Designing a minibinder against cyanobacterial ClpS

The helical site on ClpS, the ATP-dependent Clp protease adapter protein from Cyanobacteriota, mixes greasy methionines with polar and charged side chains. A binder has to cover the former without stranding the latter away from water or a partner.

The target sequence was: MSVETLEKRSVVRKPAPRYRVLLHNDDFNTMEYVVQVLIQTVAGMTQPQAVSIMMEAHTNGMALVITCAQEHAEFYCETLKNHGLSSTIEPDE

The 63-residue starting binder was: MSAEEVLKILERLAQSGDEDVRRFARLLIRLYRLNASEPDVEEELIEMYDIIKPKFEEALANQ

Structure prediction before any mutation:
């Protein structure tokens, strides 16, 4: 009976559940505002990344903002909505 | 491709008949001007253009 087997299996690809934060198309806010909110809300978000996300939401109806732990995803989604943007979360994959 | 060359392309695209092309081009020009004092503004403009260029091509091809 080997304790090392259990510990090595802990690096298997089943970490805590991850969630995708989605931005949906928005006809009410300016493109500049959407870009600014994304940069201010998501740590490490660059201006080119925010433009890409905004453009994808505009053209395809929705775009992935970030994939993260459920608690952070809920926080990001709520924060985006508090700024007037349309956002949801869903389980990753 | 230089930021100066990209800006000239965007200024032309800002006069496009396609509404989305005009709006995205004007957005990138505005972001460039708002960040003009930042050290990476030219690199960011080029990067943003490279991101949007295929979508411009898709939008114009559907016309």

All structures and binding outcomes here were predicted by computer, with nothing measured. Each candidate was made from the template, the best design up to that point. Mutated residues always belong to the binder, and the residues they touch to ClpS.

The first candidate changed Ile51 to Phe and Ile52 to Trp in helix 3, where Ile51 lay against target Pro48 and Ser52, and Ile52 against Met55. The calculation strongly disfavored it and found no reliable binding arrangement. The two rings may have been too bulky.

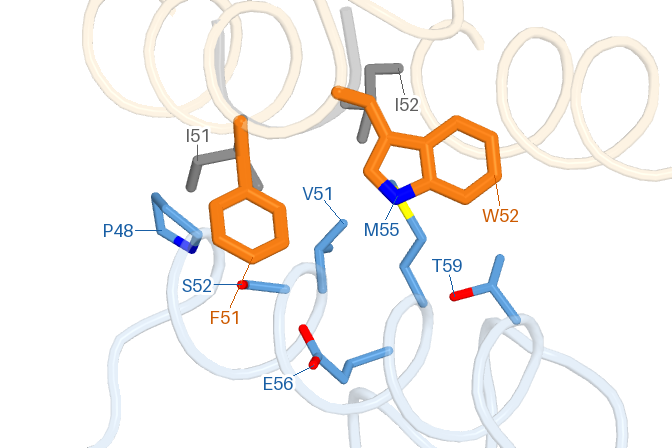
Ile51 to Phe and Ile52 to Trp overlaid on the template pose near target Pro48, Ser52 and Met55, with old side chains gray, new ones orange and target residues blue. In every panel, a dashed line is a polar contact in that particular model; a bond that most other predictions lack is treated as absent in the text.

Next came Ile52 to Thr, at the contact with target Met55, and Asn62 to Ala, which had no steady partner. This candidate was favored and became the template. Thr52 touched both Ser52 and Met55, while Ala62 stayed unengaged. A small, partly polar residue plausibly suited that mixed surface, though neither mutation was tested alone.

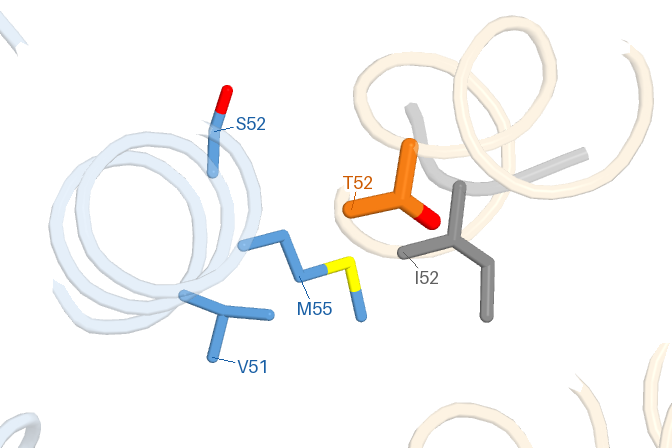
Ile52 to Thr beside target Val51, Ser52 and Met55.

Leu27 to Ile altered a helix 2 contact with target Met31 and Glu32. With it came Glu47 to Arg, against Pro48, and Asn35 to Gln and Glu58 to Ile, which had grazed Gln47 and Asn60 respectively. By the model, binding was far less likely. No clear complex emerged; branching near the backbone at position 27 may have spoiled the fit.

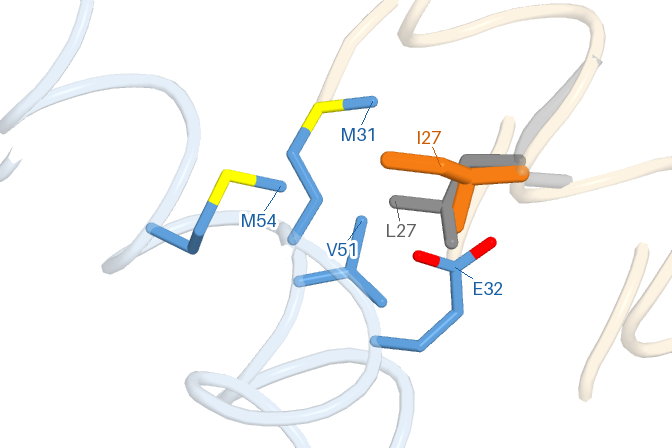
Leu27 to Ile overlaid on the template pose near target Met31 and Glu32.

Another candidate combined Arg30 to Lys, Glu44 to Asp, Ile51 to Asn and Thr52 to His. Arg30 had formed a salt bridge with target Glu32, Glu44 had touched Gln47 and Pro48, Ile51 Pro48, and Thr52 Ser52 and Met55. The calculation favored the set, and all four were carried forward. Lys30 kept the bridge, Asp44 kept Pro48, and Asn51 only brushed the surface. His52 hydrogen-bonded to Ser52 while resting on Met55, a dual role that may explain the gain.

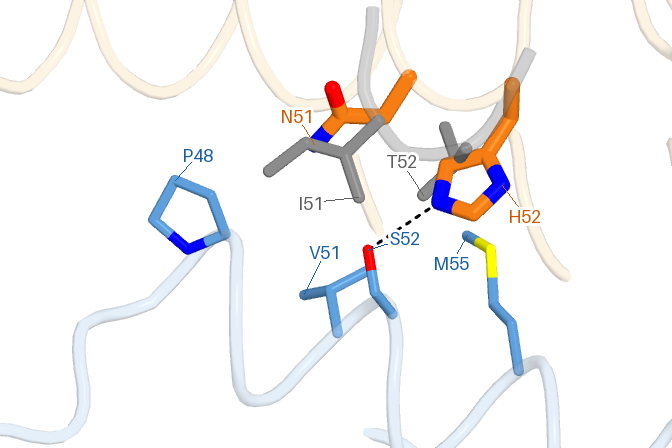
Thr52 to His and Ile51 to Asn beside target Pro48, Ser52 and Met55.

Arg23 to Phe and Phe24 to Trp were tried with Asp44 to Glu and Asn51 to Ser. Arg23 had touched target Met31, Phe24 had nestled among Met31, Met55 and His58, and the other two bordered Pro48. The result was heavily disfavored, with no dependable placement. Tryptophan perhaps overfilled the space at position 24.

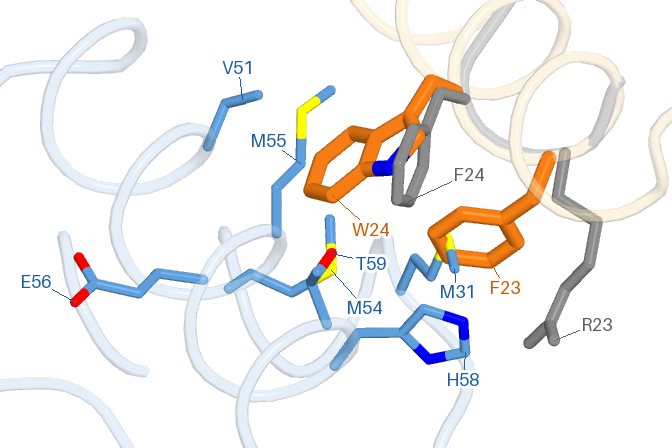
Phe24 to Trp and Arg23 to Phe overlaid on the template pose near target Met31, Met55 and His58.

The next set was Arg23 to Met, Leu27 to Met, Leu28 to Phe and Lys55 to Met. Arg23 and Leu27 had shared target Met31, with Leu27 also on Glu32; Leu28 had skimmed Val51 and Met55, and Lys55 had no steady contact. The model rated this candidate more likely to bind, making it the template. Met27 additionally reached Met54, and Phe28 settled on Val51 and Met55, while the methionines at binder positions 23 and 55 made only glancing contact. Fuller coverage of the nonpolar patch was the likely benefit.

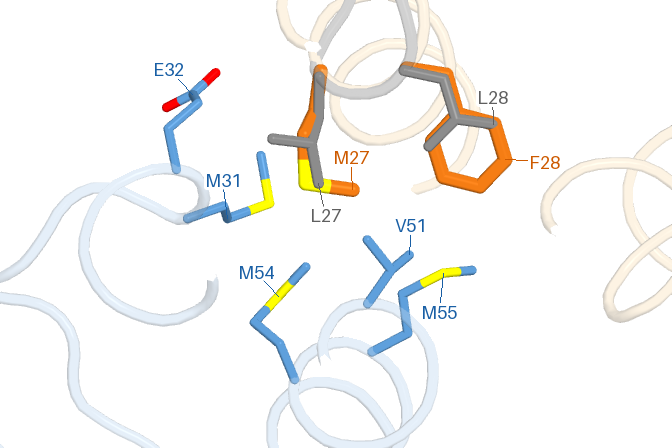
Leu27 to Met and Leu28 to Phe against target Met31, Val51, Met54 and Met55.

Asp20 to Gln, Asn35 to Gln and His52 to Leu replaced the hydrogen-bond partners of target His58, Gln47 and Ser52 respectively, alongside Asp44 to Phe at Pro48. Predicted binding became much less likely, and no trustworthy pose was found. Leucine's side chain cannot hydrogen-bond, and the longer glutamines may have overshot their partners.

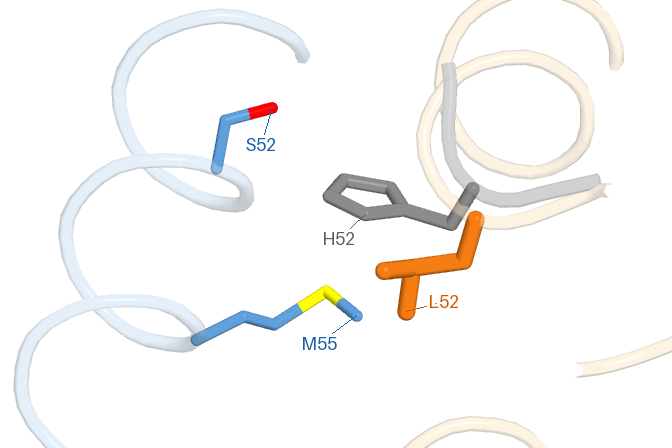
His52 to Leu overlaid on the template pose near target Ser52 and Met55.

Phe24 to Met and Met27 to His changed neighbors that together covered target Met31, Met54 and Met55. The calculation strongly disfavored the pair and left the interface unresolved. Losing a flat ring while putting a polar one among methionines probably weakened the packing.

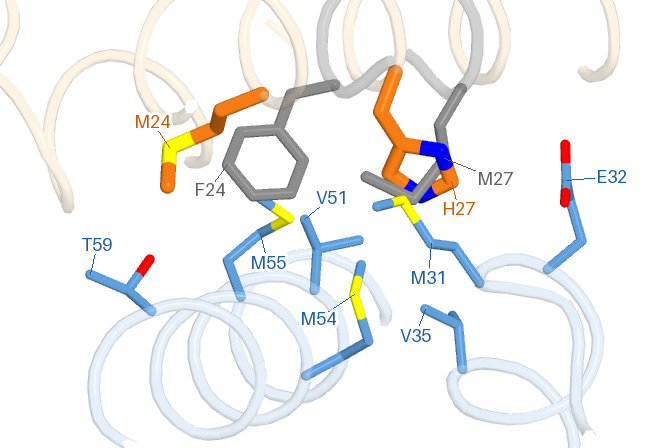
Met27 to His and Phe24 to Met near target Met31, Met54 and Met55.

Met27 to Ser, at the contact with target Met31, Glu32 and Met54, was paired with Glu47 to Trp, at Pro48. This candidate was far less likely to bind, by the model, which could not place it securely. Serine presumably left the methionines uncovered, although the bulky tryptophan may have contributed.

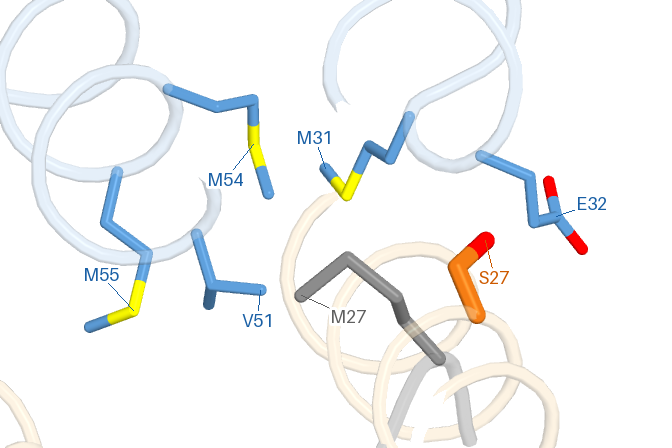
Met27 to Ser near target Met31, Glu32 and Met54.

Asp20 to Tyr and Leu31 to Val changed the partners of target His58 and Gln47, while Asp44 to His and Glu47 to Ala changed residues flanking Pro48. The combination was disfavored by a wide margin. With no credible complex, the contacts could not identify a cause.

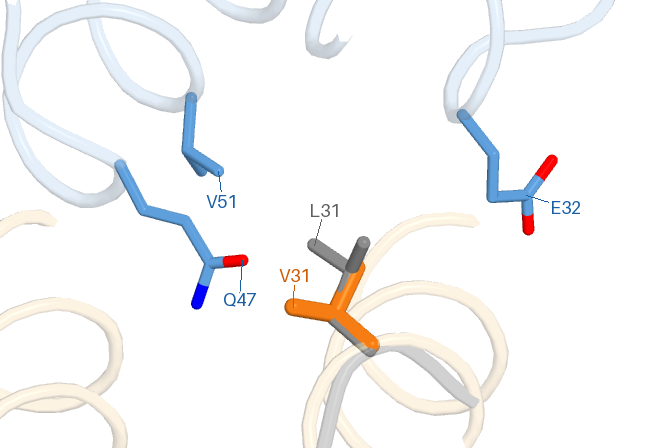
Leu31 to Val overlaid on the template pose near target Glu32, Gln47 and Val51.

Within helix 2, one candidate carried Met23 to Phe, Met27 to Val, Phe28 to Val and Leu31 to Ala. Met23 had grazed target Met31 and His58, Met27 and Phe28 had covered the methionines and Val51, and Leu31 had touched Gln47. The model judged binding much less likely and gave no firm arrangement. Shortening three side chains probably hollowed out the binding face.

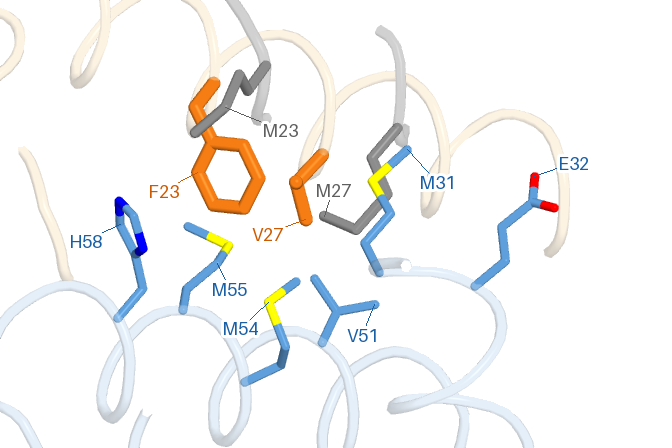
Met27 to Val and Met23 to Phe near target Met31, Met54 and His58.

Lys30 to Glu and Glu47 to Gln altered the charges lying against target Glu32 and Pro48. The calculation was essentially indifferent, and the template stayed. Both contacts persisted, and the binder added packing elsewhere, including Leu31 on target Val35. A positive charge at position 30 thus seemed dispensable, unless the other changes offset its loss.

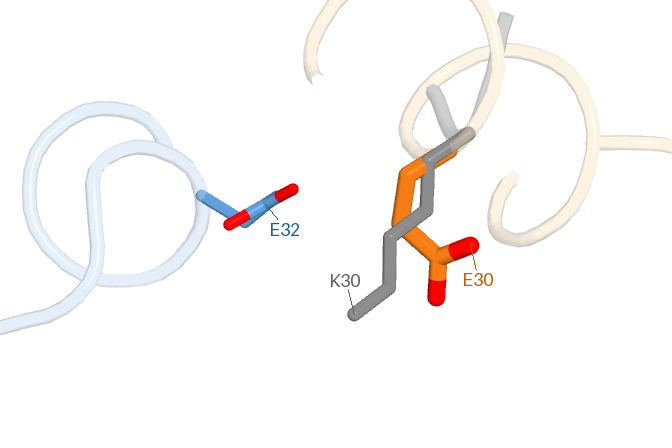
Lys30 to Glu beside target Glu32.

Phe24 to Ala and His52 to Glu replaced the ring among target Met31, Met55 and His58 and the ring bonded to Ser52. The pair was strongly disfavored. Both new residues touched only Met55, suggesting that the lost aromatic packing, the lost hydrogen bond, or both had mattered.

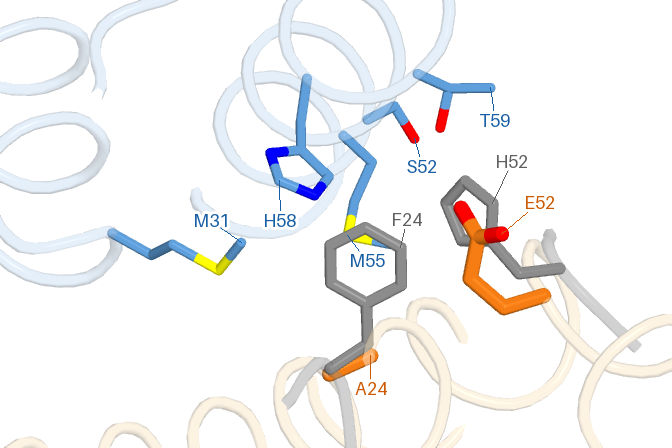
Phe24 to Ala and His52 to Glu near target Met31, Ser52, Met55 and His58.

Asp20 to Glu, at target His58, and His52 to Arg, at Ser52 and Met55, came with Asp44 to His and Glu47 to Lys, both at Pro48. The modelled likelihood of binding fell sharply, and no convincing pose remained. Longer side chains at positions 20 and 52 may have misplaced the hydrogen-bonding groups.

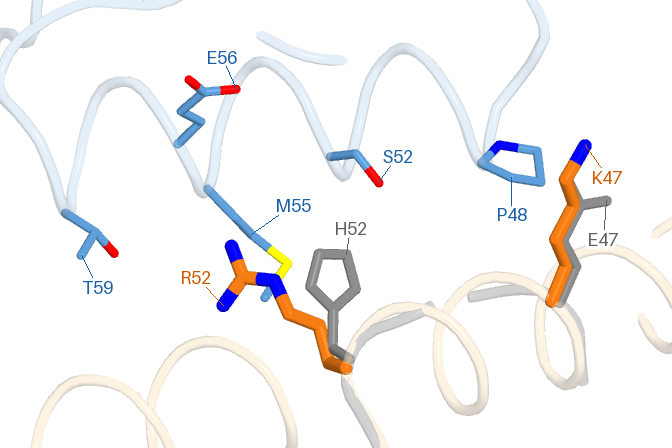
His52 to Arg and Glu47 to Lys overlaid on the template pose near target Pro48, Ser52 and Met55.

Lys30 to Arg, Leu31 to Glu, Glu47 to Gln and His52 to Asn changed contacts with target Glu32, Gln47, Pro48 and Ser52 respectively. The calculation heavily disfavored them. Arg30 formed a salt bridge with Glu32 and Glu31 hydrogen-bonded to target Gln47, but Glu31 also brought its negative charge close to Glu32, and Asn52 lost Ser52. That repulsion and lost bond were the likelier costs, since arginine at 30 and glutamine at 47 had been tolerated before.

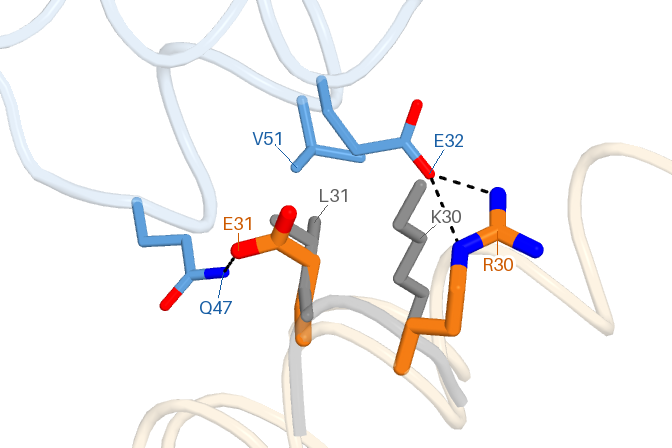
Leu31 to Glu and Lys30 to Arg near target Glu32 and Gln47.

Phe24 to Ala, Met27 to Gln and Phe28 to Trp reworked the cover over the target's methionines and Val51, joined by Asn51 to Met at the fringe of Pro48 and Ser52. By the model, this candidate was far less likely to bind, and its placement was uncertain. A cavity, added polarity and an oversized ring could each have disturbed the packing.

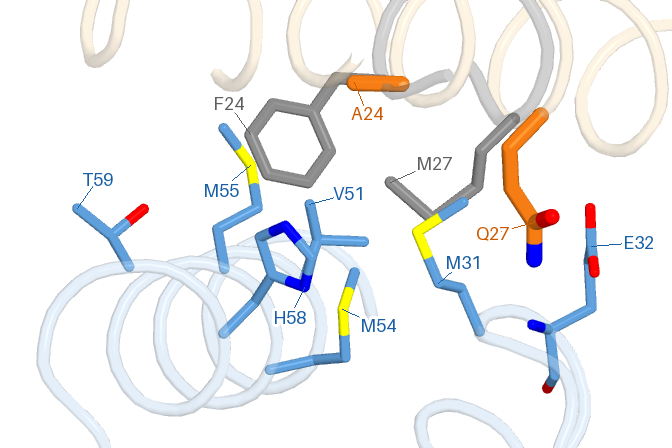
Met27 to Gln and Phe24 to Ala overlaid on the template pose near target Met31, Met54 and Met55.

The best design overall was the template that introduced Met27 and Phe28, which the calculation strongly favored over the start. Its sequence was: MSAEEVLKILERLAQSGDEDVRMFARMFIKLYRLNASEPDVEEDLIEMYDNHKPMFEEALAAQ

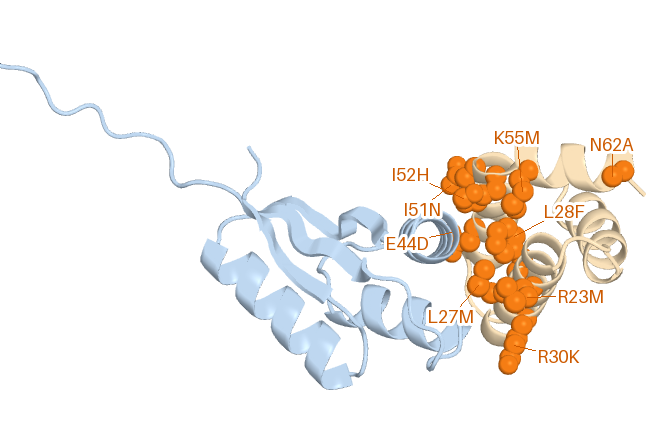
The final complex, with ClpS pale blue, the binder pale orange and side chains that differ from the start as orange spheres.

The predictions favored a nonpolar center on binder helix 2: Phe24 against target Met31, Met55 and His58, a long, flexible Met27 reaching Met54, and Phe28 over Val51 and Met55. Around it, binder His52, Asp20 and Asn35 hydrogen-bonded to target Ser52, His58 and Gln47 respectively, while binder Leu31 and Met48 supplied packing near target Gln47. Charge at binder positions 30 and 47 appeared negotiable. Because mutations came in groups, individual preferences remained inferences, but the model argued against shrinking or enlarging Phe24, short or polar residues at 27, an acid at 31, and giving up histidine at 52.